The target is a YbjN domain-containing protein from Phnomibacter.

Target sequence: MKYIFYILLLLLPASMQAQTKTETAKPGKLSSLIGKTGYEFTKTDGDIYVTKVEGKHNKEIYLIATESEGMVVLFSIVQEKAGATISVQQMKQLMKLALDLDRIKVGLDDEDETLMVRVDFSSRTLDAQELTEGLDQIGVAADEAYAIIQKK

Starting binder: MSLSAIAEKAAKELGIDMNSGRPDDKDGDVIFSRRDPDSKDPNKKFVIYYDKKDKKLYSKRIDAD

Here is the predicted structure of the unmutated complex.
């Protein structure tokens, strides 16, 4: 029956993934690990994973994970265009934060000096424990950086 | 693709504003929490702490109730 075939496709999402493009649908390291972290991510069509956490200082922190060219990148936008407004004192505090936290880079992007926190992993060696630790660390970094730039 | 472009793409697709920042002023050392993926009990969580004095991040399983 033609309708049985259609119903089975709706009930077997894994077979639909295999039917669309096996080469382009090949599971990456990030997709295989992200569900083991305890964070509830939403995935975009472009394989960008986003979750929200409520920090101590910032109620709405978005953690973003993506994978490209053998690298997994975790990051968070702390404040768009923050470089236009941060003081020398705040810059010193951000530099201290970057040194104090494991793995984390803190910086301004080169386009508009948006303040970000990030960490990069090699996809080849990444496991669920390191991914989870990295997400915990990015969340803390984003929240602490937010607190620094809110205090003028 | 830059990280800003990745964030903008994700924000458009999900209908969110990642730069909105909503100040909060919670007491205590707890930063945030996540679910325990190895437990079937939804009340089991990991709480994330940051100890500024010792510069240590750690997580700890707790019961929510």
């Amino acid at each position: 029956m033609k309708y049985i075939f259609y119903i089975l496709l709706l009930l077997l999402p894994a077979s639909m993934q295999a039917q669309t493009k096996t080469e382009t649908a090949k599971p990456g390291k990030l997709s295989s690990l992200i569900g083991k972290t305890g964070y509830e991510f939403t995935k975009t069509d472009g394989d960008i994973y986003v979750t929200k956490v409520e920090g101590k200082h910032n109620k709405e922190i978005y953690l973003i994970a993506t994978e490209s060219e053998g690298m997994v990148v975790l990051f968070s936008i702390v404040q768009e265009k923050a470089g236009a407004t941060i003081s020398v004192q705040q810059m010193k505090q951000l530099m201290k934060l970057a040194l104090d936290l494991d793995r984390i880079k803190v910086g301004l992007d080169d386009e508009d000096e948006t303040l970000m926190v990030r960490v990069d992993f090699s996809s080849r060696t990444l496991d669920a424990q390191e991914l989870t630790e990295g997400l915990d660390q990015i969340g803390v970094a984003a929240d602490e950086a937010y607190a620094i730039i809110q205090k003028k | 693709m830059s990280l800003s472009a990745i964030a903008e793409k994700a924000a458009k697709e999900l209908g969110i504003d990642m730069n909105s920042g909503r100040p909060d002023d919670k007491d205590g050392d707890v930063i945030f929490s996540r679910r325990d993926p190895d437990s079937k009990d939804p009340n089991k969580k990991f709480v994330i702490y940051y100890d500024k004095k010792d510069k240590k991040l750690y997580s700890k399983r707790i019961d929510a109730d």

All structures and changes in binding described here are computed, and none has been checked by experiment.

The first candidate, E13→K, is expected to reduce affinity sharply. The binder's E13, in helix 1, rests against target T44 and hydrogen-bonds to the backbone of D45, despite sitting near that residue's negative charge. Lysine looks like a better charge match, yet the variant has no reliable docked structure. The backbone hydrogen bond may matter more than the repulsion.

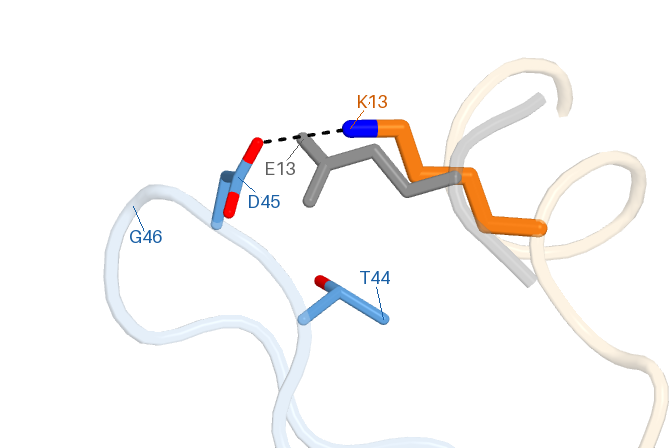
E13→K beside target T44, D45 and G46, with the old side chain gray, the new one orange and target residues blue. The close-ups each come from a single predicted structure, whose polar contacts are dashed; the description keeps to bonds found in a majority of the models.

F32→K, in strand 1, is disfavored by the calculation. The phenylalanine lies against target Y39, V53, D136, G139 and V140. Lysine trades these for a salt bridge and a backbone hydrogen bond with target E54, while binder K26, G28 and I31 lose interactions with target K56. A new ion pair apparently cannot replace the ring's packing.

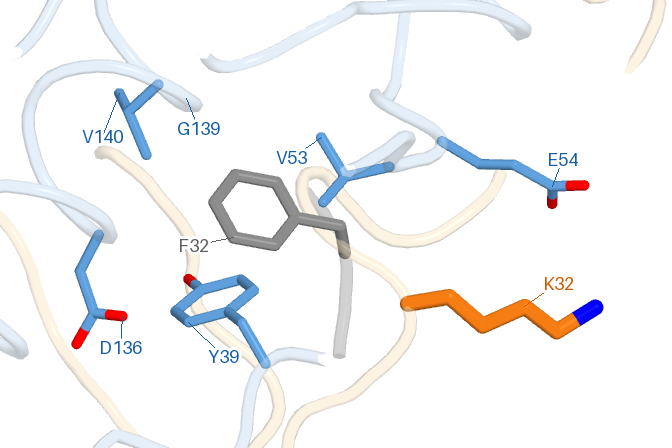
F32→K with target Y39, V53, E54, D136 and V140.

R34→K is predicted to be very damaging. This strand 1 arginine packs against target Y39 and T132 and forms a salt bridge with D136. Lysine keeps the charge but yields no dependable pose, suggesting that arginine's reach or flat guanidinium group matters too.

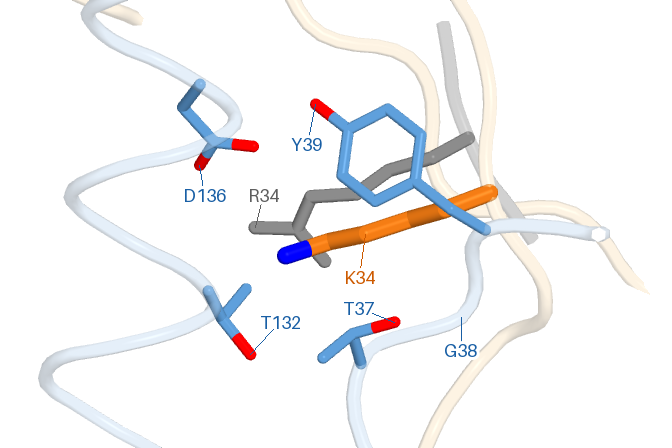
R34→K near target Y39, T132 and D136.

R22→E is predicted to be tolerated, with little change, and is not kept. Reversing the charge in this binder loop removes a salt bridge to target E60 and swaps repulsion from K59 for repulsion from E60. The backbone hydrogen bonds to target N58 and K59 survive, and they may be this position's main contribution.

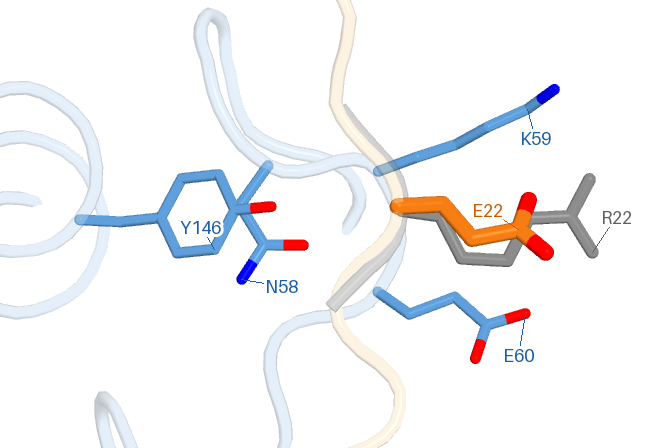
R22→E alongside target N58, K59 and E60.

L3→K is expected to hurt badly. Near the start of helix 1, the leucine nestles against target V73, F75, M116 and R118. The variant cannot be placed with confidence, plausibly because it brings a positive charge to a greasy patch bordered by arginine.

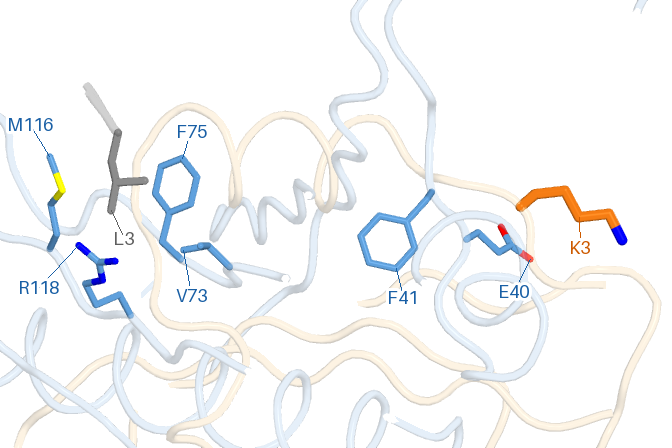
L3→K, overlaid on the earlier pose, with target V73, F75, M116 and R118.

For K55→R, in strand 3, the calculation shows no real preference, so lysine stays. Both side chains touch target D100 and form a salt bridge with it, although arginine also approaches the positive charge of target K96.

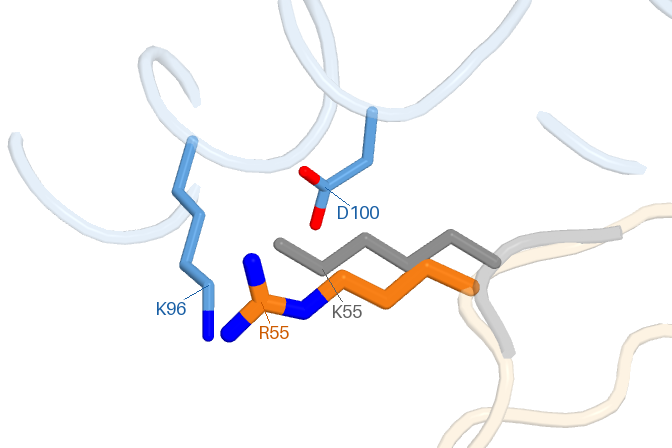
K55→R with target K96 and D100.

S20→N is expected to enhance affinity. In this loop, serine's hydrogen bond to target E60 gives way to a backbone hydrogen bond with Y146. Binder P23 now packs against Y146 too, N19 gains a backbone hydrogen bond with target E80, and E13 settles against target D45, while binder A10 eases away from target I48. The benefit may come from reseating the loop more than from the asparagine side chain's own contacts. This becomes the working design.

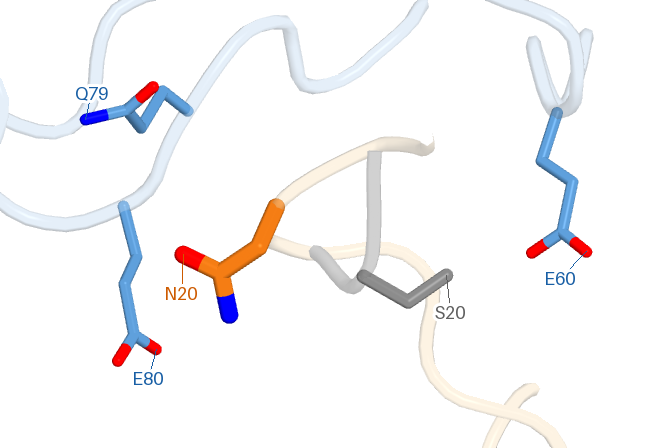
S20→N near target E60, Q79 and E80.

On that background, R34→N is strongly disfavored by the calculation. The arginine now lies against target G38, Y39, T132 and D136, retaining its salt bridge to D136. Asparagine is shorter and neutral, so it probably cannot do either job well, and no convincing complex emerges.

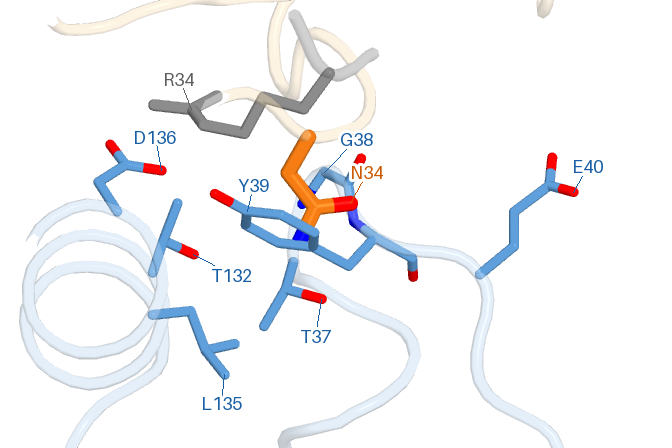
R34→N, overlaid on the earlier pose, with target G38, Y39, T132 and D136.

A large drop in affinity is predicted for A10→N. This helix 1 alanine only grazes target T44, I48 and V50, so its contacts alone do not explain why the variant lacks a reliable pose. There may be no room for a larger, polar group under the helix.

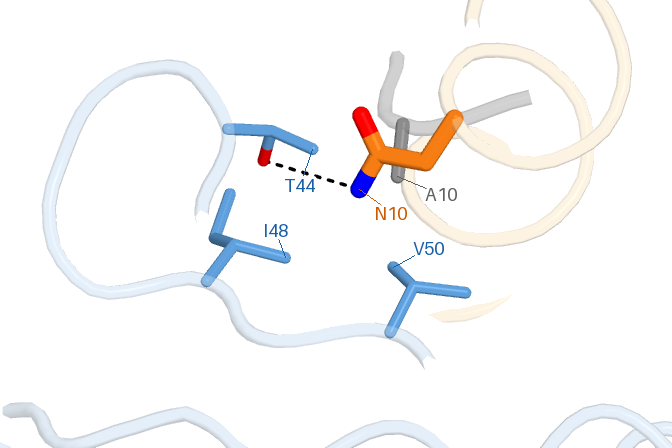
A10→N facing target T44, I48 and V50.

R22→Q is expected to leave affinity about the same, and the working design keeps arginine. Glutamine preserves the backbone hydrogen bonds to target N58 and K59 and the packing against K59 and E60. It sheds both the attraction to E60 and the repulsion from K59, again suggesting that charge here is secondary.

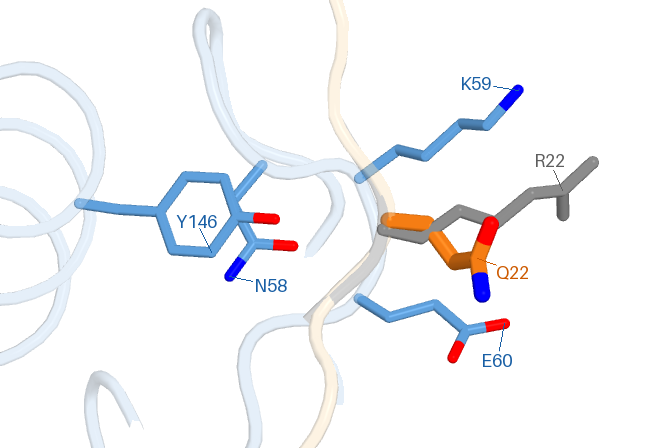
R22→Q alongside target N58, K59 and E60.

A7→K is predicted to be severely damaging. The alanine sits in helix 1 against target F75 and I77. A long, charged side chain likely disrupts that close hydrophobic fit, and the variant's position on the target is unresolved.

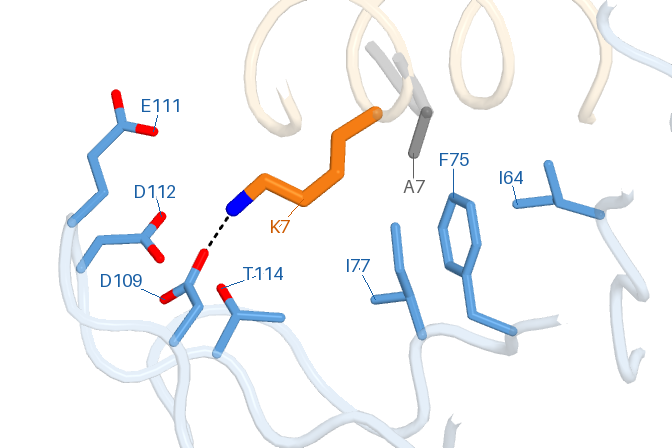
A7→K with target F75, I77, D109 and E111.

L3→K, now in the design carrying N20, is again expected to reduce affinity greatly. Leucine still contacts target F75, M116 and R118, and lysine again gives no trustworthy pose. The loop mutation does not appear to relax the preference at this site.

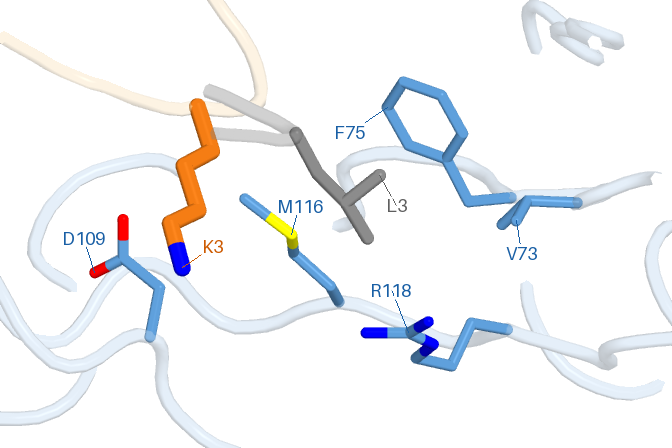
L3→K, overlaid on the earlier pose, near target F75, M116 and R118.

R34→S is expected to hurt substantially. Serine is probably too small to cover target G38, Y39 and T132, and it cannot form a salt bridge with D136. As with lysine and asparagine, the docking is uncertain, which points to a need for arginine's shape and charge together.

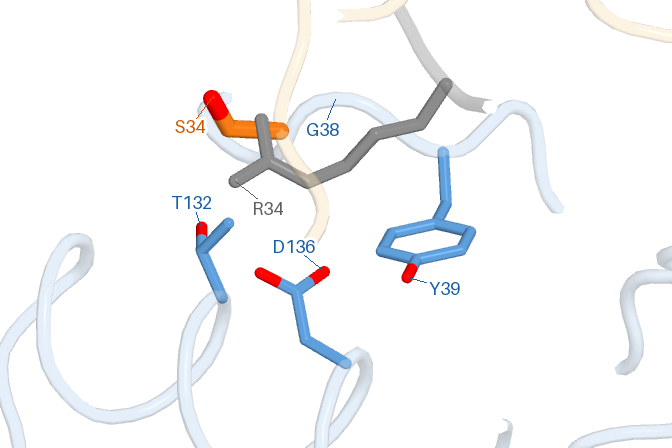
R34→S, overlaid on the earlier pose, with target G38, Y39, T132 and D136.

The calculation favors L57→I, in strand 3. Isoleucine keeps leucine's contacts with target Q137 and V140 but touches L101 in place of D136. Elsewhere, binder P37 picks up target K36, and R34 loses some packing against target G38 and D136. The more hydrophobic partner may explain the gain, and β-branched residues generally suit strands. The mutation joins the working design.

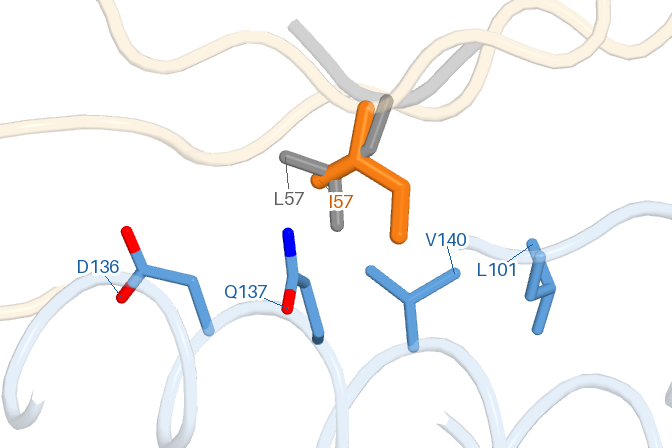
L57→I among target L101, D136, Q137 and V140.

D24→H is predicted to be advantageous. The loop aspartate touches target K59 and makes a backbone hydrogen bond with H57. Histidine retains both, adds packing against target E54, H57 and N58, and hydrogen-bonds to the backbone of G55. Binder K26 also gains a hydrogen bond to the backbone of target E54. The polar ring seems to fit this target loop more fully, and it is carried forward.

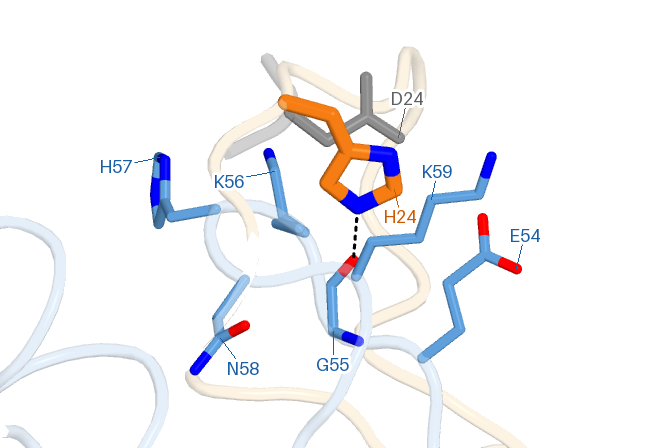
D24→H against the target loop from E54 to K59.

I6→S is heavily disfavored by the calculation. From helix 1, isoleucine packs against target I48 and F75. A small polar residue would likely leave these nonpolar side chains poorly covered, and the variant has no well-defined binding mode.

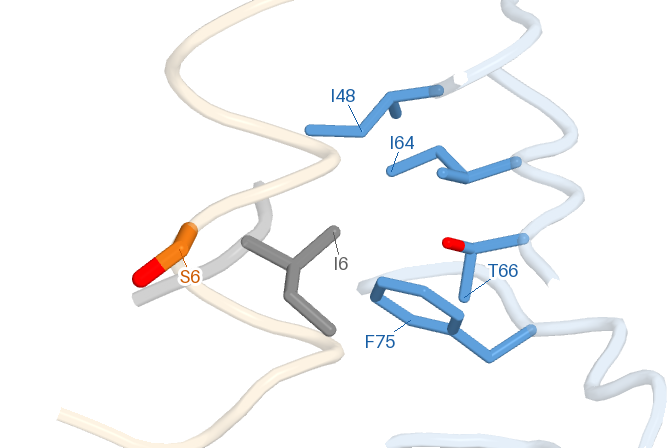
I6→S, overlaid on the earlier pose, with target I48, I64, T66 and F75.

S4→D is expected to cost a great deal of affinity. This helix 1 serine hydrogen-bonds to target D109. Aspartate would replace a hydrogen-bond donor with a negative charge facing another, a plausible reason why no credible pose is found.

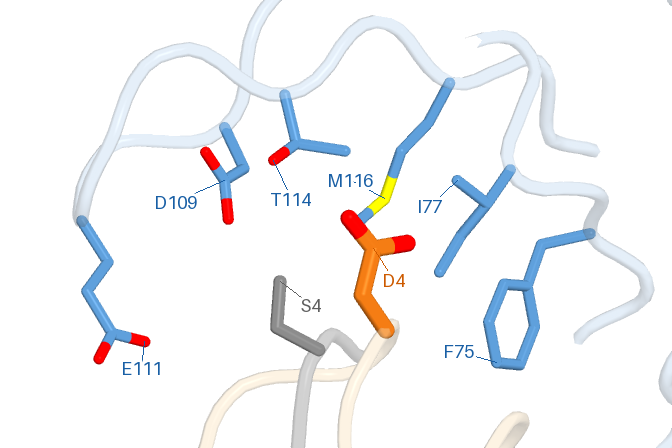
S4→D, overlaid on the earlier pose, near target D109 and E111.

The best design overall combines S20→N, L57→I and D24→H. Its interface is modelled with confidence, and it is predicted to bind far better than the starting binder.

Final binder: MSLSAIAEKAAKELGIDMNNGRPHDKDGDVIFSRRDPDSKDPNKKFVIYYDKKDKKIYSKRIDAD

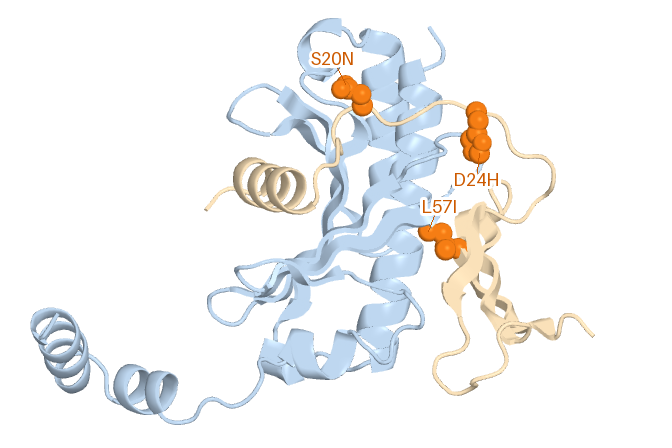
The whole final complex, with the target pale blue, the binder pale orange and the mutated side chains as orange spheres.

For this target, the predictions favor a helix with a closely fitted nonpolar face: binder L3 and I6 against the patch around target F75, with small alanines at 7 and 10. Beside them, binder S4 bonds to target D109 and E13 to the backbone of D45. On the strands, they favor the aromatic F32 between target Y39 and V140, arginine at 34 paired with target D136, and isoleucine at 57 against target L101 and V140. In the binder's long loop, N20 and H24 are preferred, apparently for improving packing and hydrogen bonding that involves the backbone. Position 22 accepts arginine, glutamate or glutamine, and 55 takes lysine or arginine.

The calculations argue against polar or charged replacements on the helix's nonpolar face, an acid opposite target D109, and shortening binder R34. They also caution against choosing by charge alone, since lysine is disfavored at both 13 and 32 despite nearby acidic residues on the target.